# Designing a nanobody against a DUF6455 family protein

Target, a DUF6455 family protein from Rhodobacterales: MSSNILHLGDPVTHFWMTRAVARIMGVNLSDAMAEGALSAKAYSDMVTTCRKCPLVAECQHWLATEAVPQNAAFEGCPNRCTLERLQ

Starting nanobody, numbered sequentially along the chain: QVQLVESGGGLVQAGGSLRLSCAASERISSRHDMGWFRQAPGKEREFVAAIIELLDIGDYADSVKGRFTISRDNNKNTISLQMNSLKPEDTAVYYCAALDADATGYDVANAEHWGQGTQVTVSS

Here is the predicted structure of the unmutated complex.
């Protein structure tokens, strides 16, 4: 406990958050993998990117209150560009 | 077409351990995660644990965190559930399931294939 180590967010939480953001944007990440548009490494990297996000509470609130699918990610989502490319 | 077969159930005293196994007749595709559900008498079937295939990690129901461990065997067609510190409330039929990997959560509605179940009974 004596070092300034970057602590990544919980991997299970961010796995589900990444998928939830994608689903609101109309992106099916499993289909993207099956079609060859998204590699397993790229998908895993998206989860890690989400784990580094400083806006977890804001994102979770957005997910809870934004029931309508839309073409845009949560404003500060670090995966926004990748998700838009998969649309 | 995929068949899931559970084994390892039985009778155990509270505080004891059991290890369940689930063998799939063929490798589950990248569109499915494998996991465990359970159903106690008079209750609805509930999620217990699943492997998130993408990350090779377990996702657990709160009621079993720290006591149960899900793992995949080296042969890739078998998952196991190590159940430690068992309690009478863990008494249930345990079902192996193949879950839609693009779901927003692991619940009964997202299971596409089920095993026939194995009974676990924990006596006080």

All structures here are computed, and every effect on binding is a prediction rather than a measurement.

## CDR2 and the target's helical surface

Problem: How do L54Y and I57W in CDR2 affect the starting nanobody, our first parent sequence?

Solution: Predicted affinity decreases sharply. In the parent, L54 rests against target F15, A40 and Y43, and I57 against target P11 and V12. The design has no reliable pose, perhaps because the rings crowd these sites. Substitutions carry forward only when a design outscores its parent.

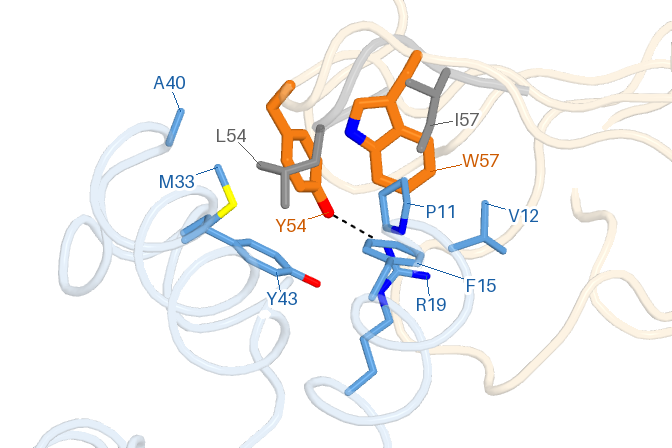
L54Y and I57W near target P11, V12, F15 and Y43, with old side chains gray, new ones orange and target residues blue. These views use one predicted model apiece and draw its polar contacts as dashes; the discussion ignores those that don't recur across predictions.

Problem: What follows from L55P in CDR2 with T104I and G105Y in CDR3?

Solution: A large predicted loss. Originally L55 meets target P11 and F15, T104 meets target R23, and G105 grazes target W16. Proline might distort CDR2, but without a dependable pose the cause stays open.

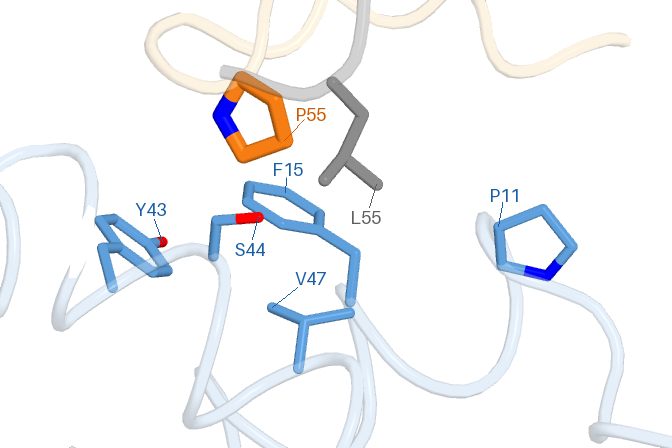
L55P near target P11, F15 and V47.

Problem: How does a design with I52L, L55R and G105A fare?

Solution: It scores far below the parent sequence and cannot be placed reliably. CDR2's I52 normally lies against target V12 and F15. Arginine at 55 brings charge to the same nonpolar patch, a plausible liability.

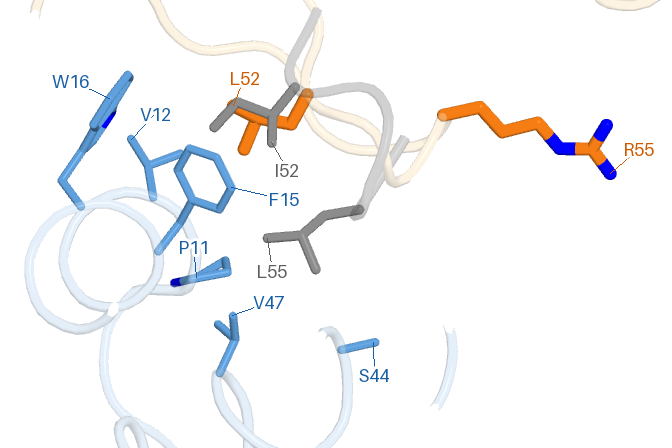
L55R and I52L, overlaid on the parent's pose, near target P11, V12 and F15.

Problem: What happens when R31S in CDR1 joins L54I and I57H?

Solution: Predicted affinity decreases. Serine gives up R31's salt bridge to target D31, H57 loses target P11, and I54 trades target A40 for M33. Binder D59 and D102 also lose polar contacts, which a new salt bridge from binder D33 to target R19 apparently cannot offset.

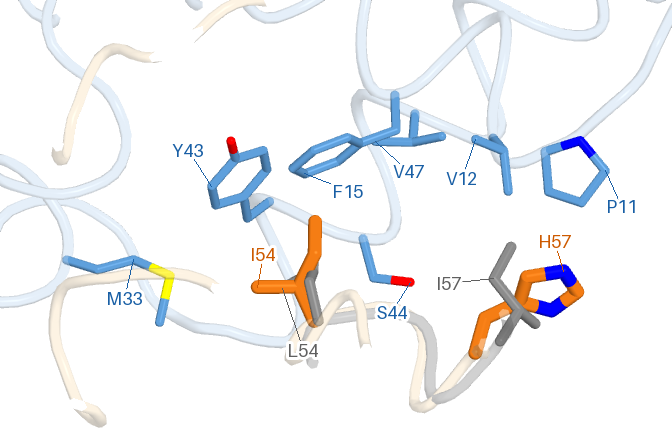
L54I and I57H near target P11, V12, F15 and M33.

Problem: What is the effect of L54V with G105S?

Solution: The prediction is essentially unchanged, so the parent stays. Valine keeps leucine's contacts with target F15, A40 and Y43, and S105 only brushes target W16, as glycine did. A smaller aliphatic side chain seems sufficient at 54.

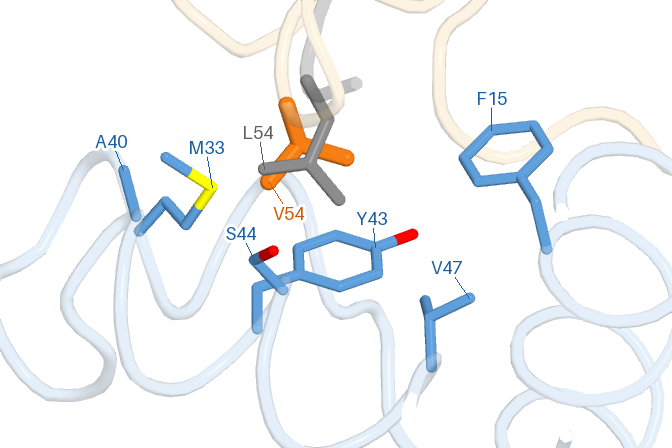
L54V near target F15, A40 and Y43.

Problem: How does L55V perform alongside D100H in CDR3?

Solution: This design scores far below the parent. V55 loses target P11 and F15 and merely skims V47, while binder D102 loses hydrogen bonds to target R23 and N28. Valine may be too short, though H100 could act indirectly, since neither residue at 100 makes steady contact.

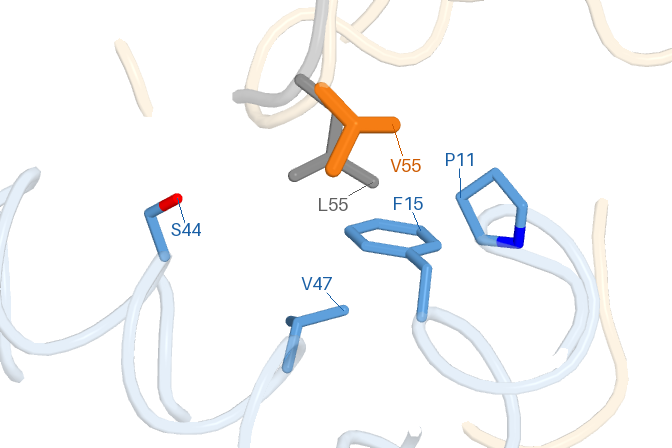
L55V near target P11, F15 and V47.

## The nonpolar patch and its polar neighbors

Problem: What do L55K and D102L do together?

Solution: They bring a large predicted loss, with no trustworthy pose. In CDR3, the parent's D102 forms a salt bridge and a backbone hydrogen bond with target R23, and a hydrogen bond with target N28. Leucine's side chain can form neither kind of bond, while lysine puts charge at a nonpolar site.

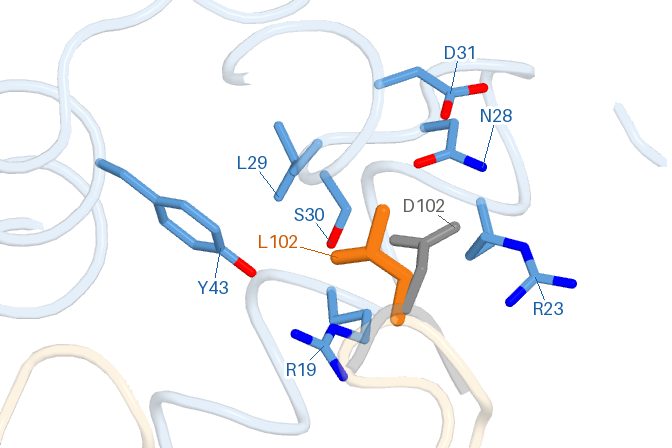
D102L, overlaid on the parent's pose, near target R23, N28 and S30.

Problem: What comes of I52V with L55T?

Solution: Predicted affinity falls steeply, and the pose is uncertain. Both side chains shrink and threonine adds a hydroxyl, which may weaken the nonpolar cover over target P11, V12 and F15.

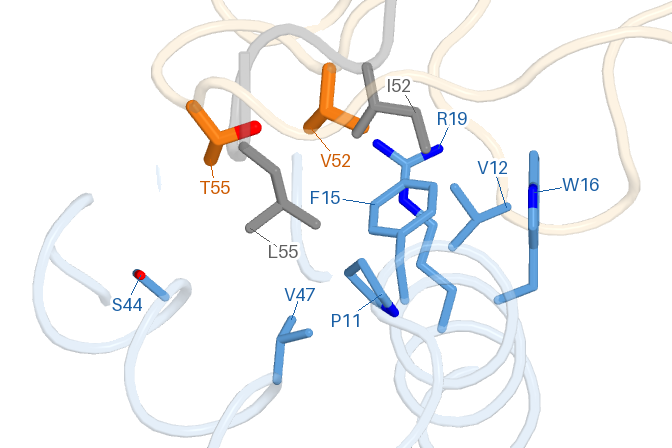
I52V and L55T near target P11, V12 and F15.

Problem: Where does a design with R31K, I52L and A101K rank?

Solution: Far below the parent sequence. L52 still meets target V12 and F15, and K101 in CDR3 keeps the backbone hydrogen bond to target R19. However, K31 loses target D31, and binder D102 loses its salt bridge to target R23. Preserving a charge does not guarantee preserving its partner.

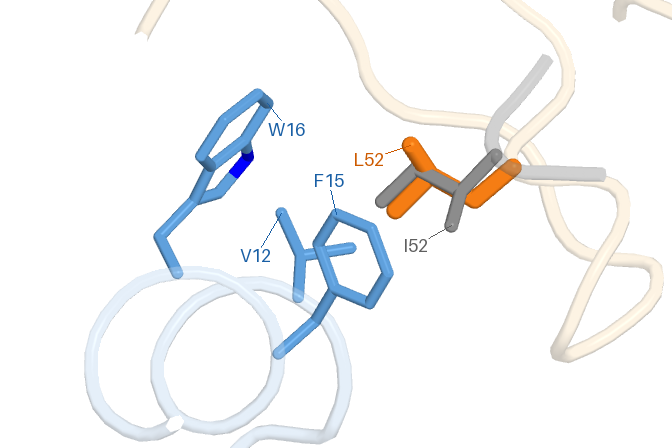
I52L near target V12, F15 and W16.

Problem: How does CDR2 respond to L54I, L55I and I57V?

Solution: Predicted affinity is about level, and the parent is retained. I54 and I55 keep the leucines' contacts and add target M33 and V47, respectively. V57 holds target P11 but loses V12. The patch appears to tolerate this aliphatic reshuffling.

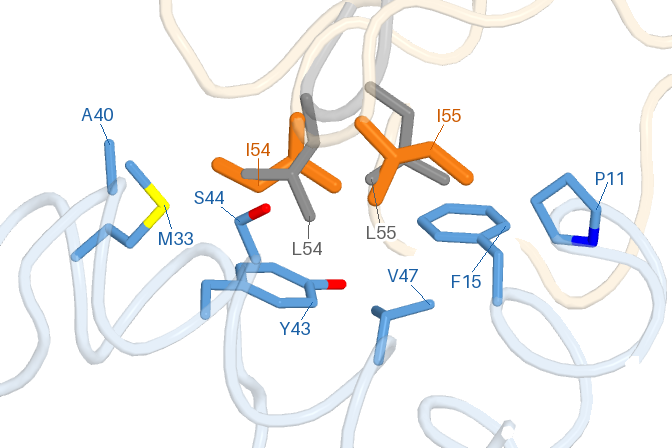
L54I and L55I near target F15, M33, Y43 and V47.

Problem: What results from R31N, L55T and D102S?

Solution: The predicted loss is large, and no reliable pose emerges. The substitutions remove the charges that paired with target D31 and R23 and make position 55 more polar, so the causes cannot be separated.

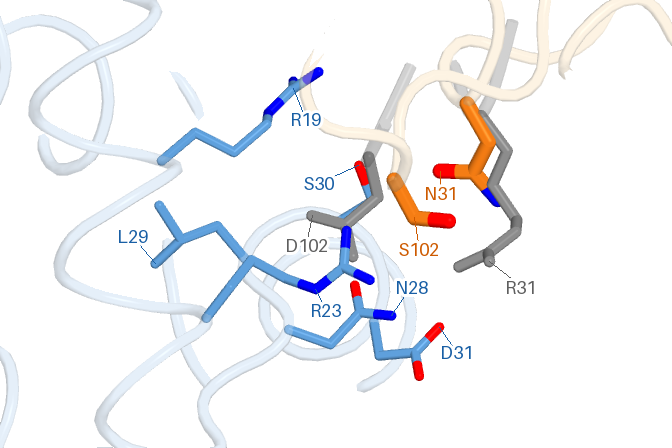
D102S and R31N, overlaid on the parent's pose, near target R23, N28 and D31.

Problem: How does L54F fare with Y106L in CDR3?

Solution: The pair scores far below the parent. F54 meets target M33 and Y43 but loses F15 and A40, and neighboring L55 loses target P11. L106 still contacts target W16, as tyrosine did. The ring at 54 may displace CDR2, although Y106L could contribute.

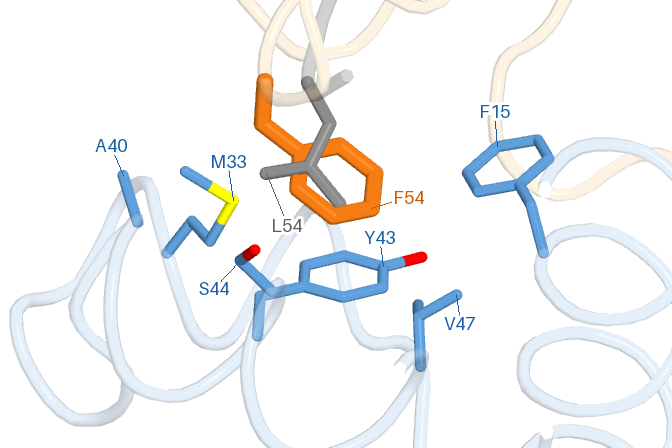
L54F near target F15, M33, A40 and Y43.

Problem: What about L54Y combined with D102I?

Solution: Predicted affinity drops heavily, leaving no dependable pose. Tyrosine adds bulk beside target F15 and Y43, and isoleucine removes the polar group facing target R23 and N28. Either could be responsible.

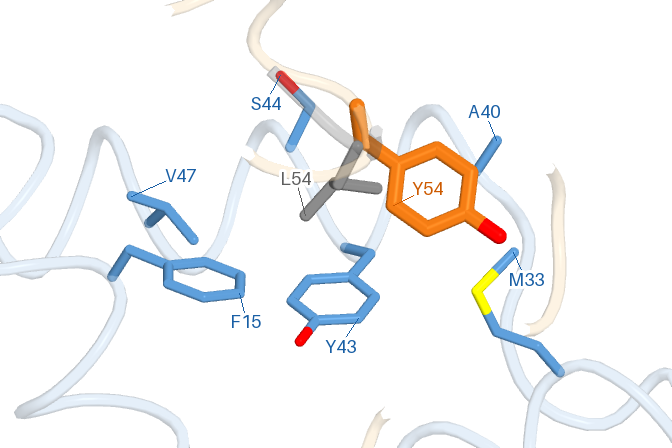
L54Y near target F15, A40 and Y43.

## CDR3 and the target's arginines

Problem: What do R31E and D102G change?

Solution: They give a predicted loss. E31 has no steady contact, consistent with an acid replacing the partner of target D31. G102 only grazes target R19, N28 and S30, giving up aspartate's bonds. Binder D33 gains a salt bridge to target R19, seemingly too little to compensate.

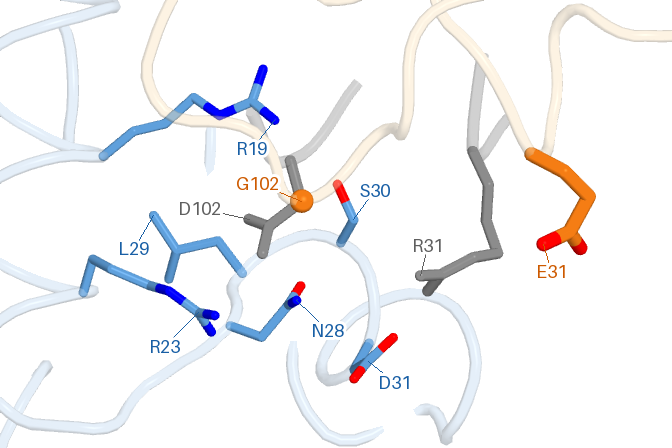
D102G and R31E near target R23, N28 and D31.

Problem: How do D59E in CDR2 and D102T and A103M in CDR3 compare with the parent?

Solution: They score far below it, without a credible pose. The parent's D59 hydrogen-bonds to target W16, and its A103 backbone to target R19. Longer side chains might disturb both, while threonine removes the charge facing target R23.

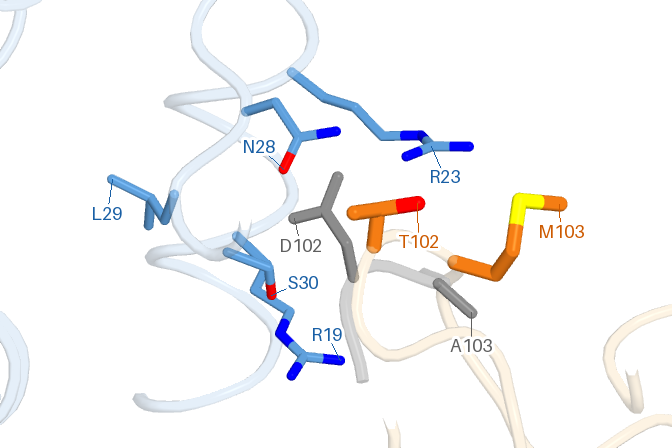
D102T and A103M near target R19, R23 and N28.

Problem: What is the effect of D102N, T104A and D107E, all in CDR3?

Solution: Predicted affinity increases, and this design becomes the parent sequence. N102 keeps the backbone hydrogen bond to target R23 and rests against N28, though the salt bridge and the hydrogen bond to N28 go. A104 only brushes target W16 and R23, and position 107 still lacks steady contact. Elsewhere, binder R31 gains target A34 and a salt bridge to E35, and binder D33 pairs with target R19. These contacts may explain the gain, but no substitution can be credited alone.

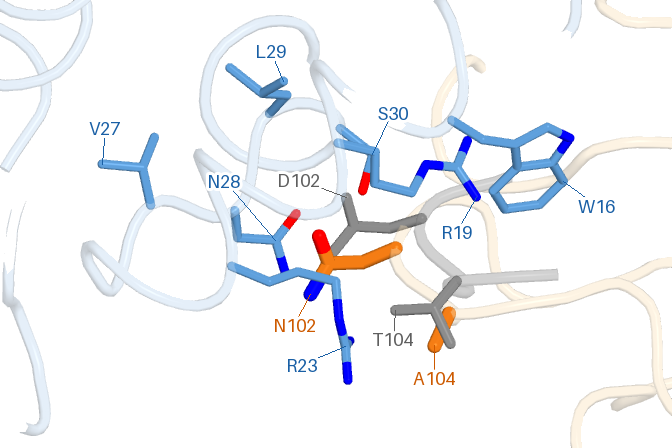
D102N and T104A near target W16, R23 and N28.

## Contacts across the three loops

Problem: How does this parent respond to S30V in CDR1 with L54V?

Solution: With a predicted gain, so both substitutions carry forward. Binder S30 only skimmed the target, whereas V30 packs against target M33 and A34. V54 trades target S44 for M33 while keeping F15, A40 and Y43. Better nonpolar cover of M33 is a plausible explanation, though neither substitution is tested alone.

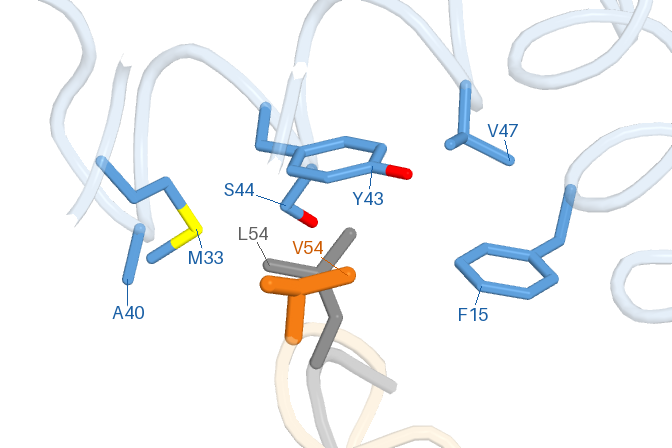
L54V near target F15, M33, A40 and Y43.

Problem: What follows from D59T and D100S?

Solution: The design scores below the parent sequence. T59 still touches target V12 but loses the hydrogen bond to W16, whose indole NH suits an aspartate partner. S100, like D100, just grazes target R19. Binder R31 also loses target E35, and V54 loses target M33, so the cost may be shared.

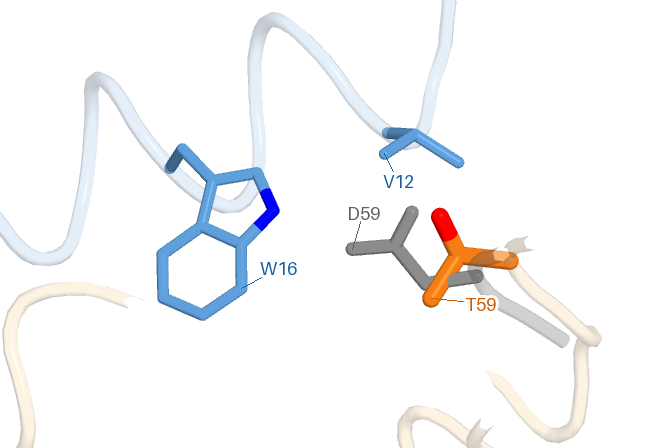
D59T near target V12 and W16.

Problem: How does a design with V30A, I52W and A101V score?

Solution: Far below the parent, with no reliable pose. Alanine offers less surface to target M33 and A34, tryptophan may crowd target V12 and F15, and valine adds bulk where the backbone bonds to target R19.

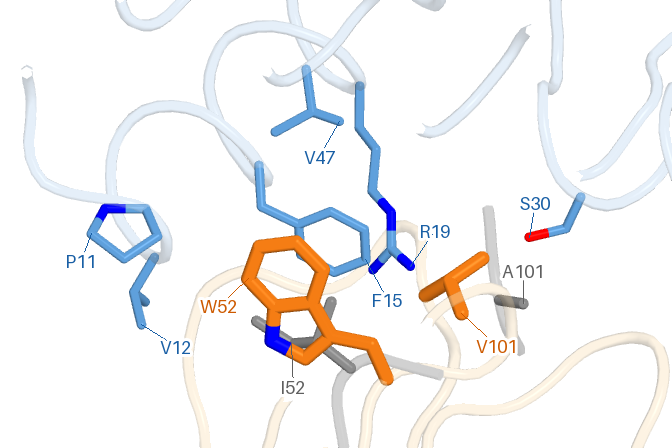
I52W and A101V near target V12, F15 and R19.

## What the target wants

The best design carries S30V, L54V, D102N, T104A and D107E. It scores far above the starting nanobody, with a confidently predicted interface.

Final sequence: QVQLVESGGGLVQAGGSLRLSCAASERISVRHDMGWFRQAPGKEREFVAAIIEVLDIGDYADSVKGRFTISRDNNKNTISLQMNSLKPEDTAVYYCAALDANAAGYEVANAEHWGQGTQVTVSS

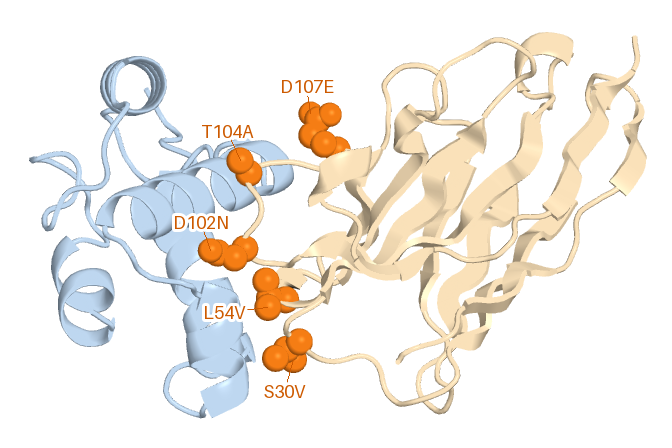
The final complex, with the target pale blue, the binder pale orange and side chains that differ from the start as orange spheres.

The predictions favor aliphatic side chains over the target's nonpolar patch: I52 on target V12 and F15, valine at 54 among F15, M33, A40 and Y43, leucine or isoleucine at 55, and isoleucine or valine at 57 by P11. Binder V30 extends this cover to target M33 and A34.

Around the patch, they favor binder R31 paired with target D31 and E35, D33 with target R19, and D59 and Y106 against target W16. Binder A101 and A103 bond to target R19 through their backbones. Position 102, facing target R23 and N28, does best with asparagine or aspartate, so charge appears optional there.

The predictions disfavor aromatic rings at 52, 54 and 57; charged, polar or shorter residues at 55; nonpolar residues, glycine, serine or threonine at 102; and replacing R31 or D59. Every design combines substitutions, so these preferences are inferences from the overall pattern.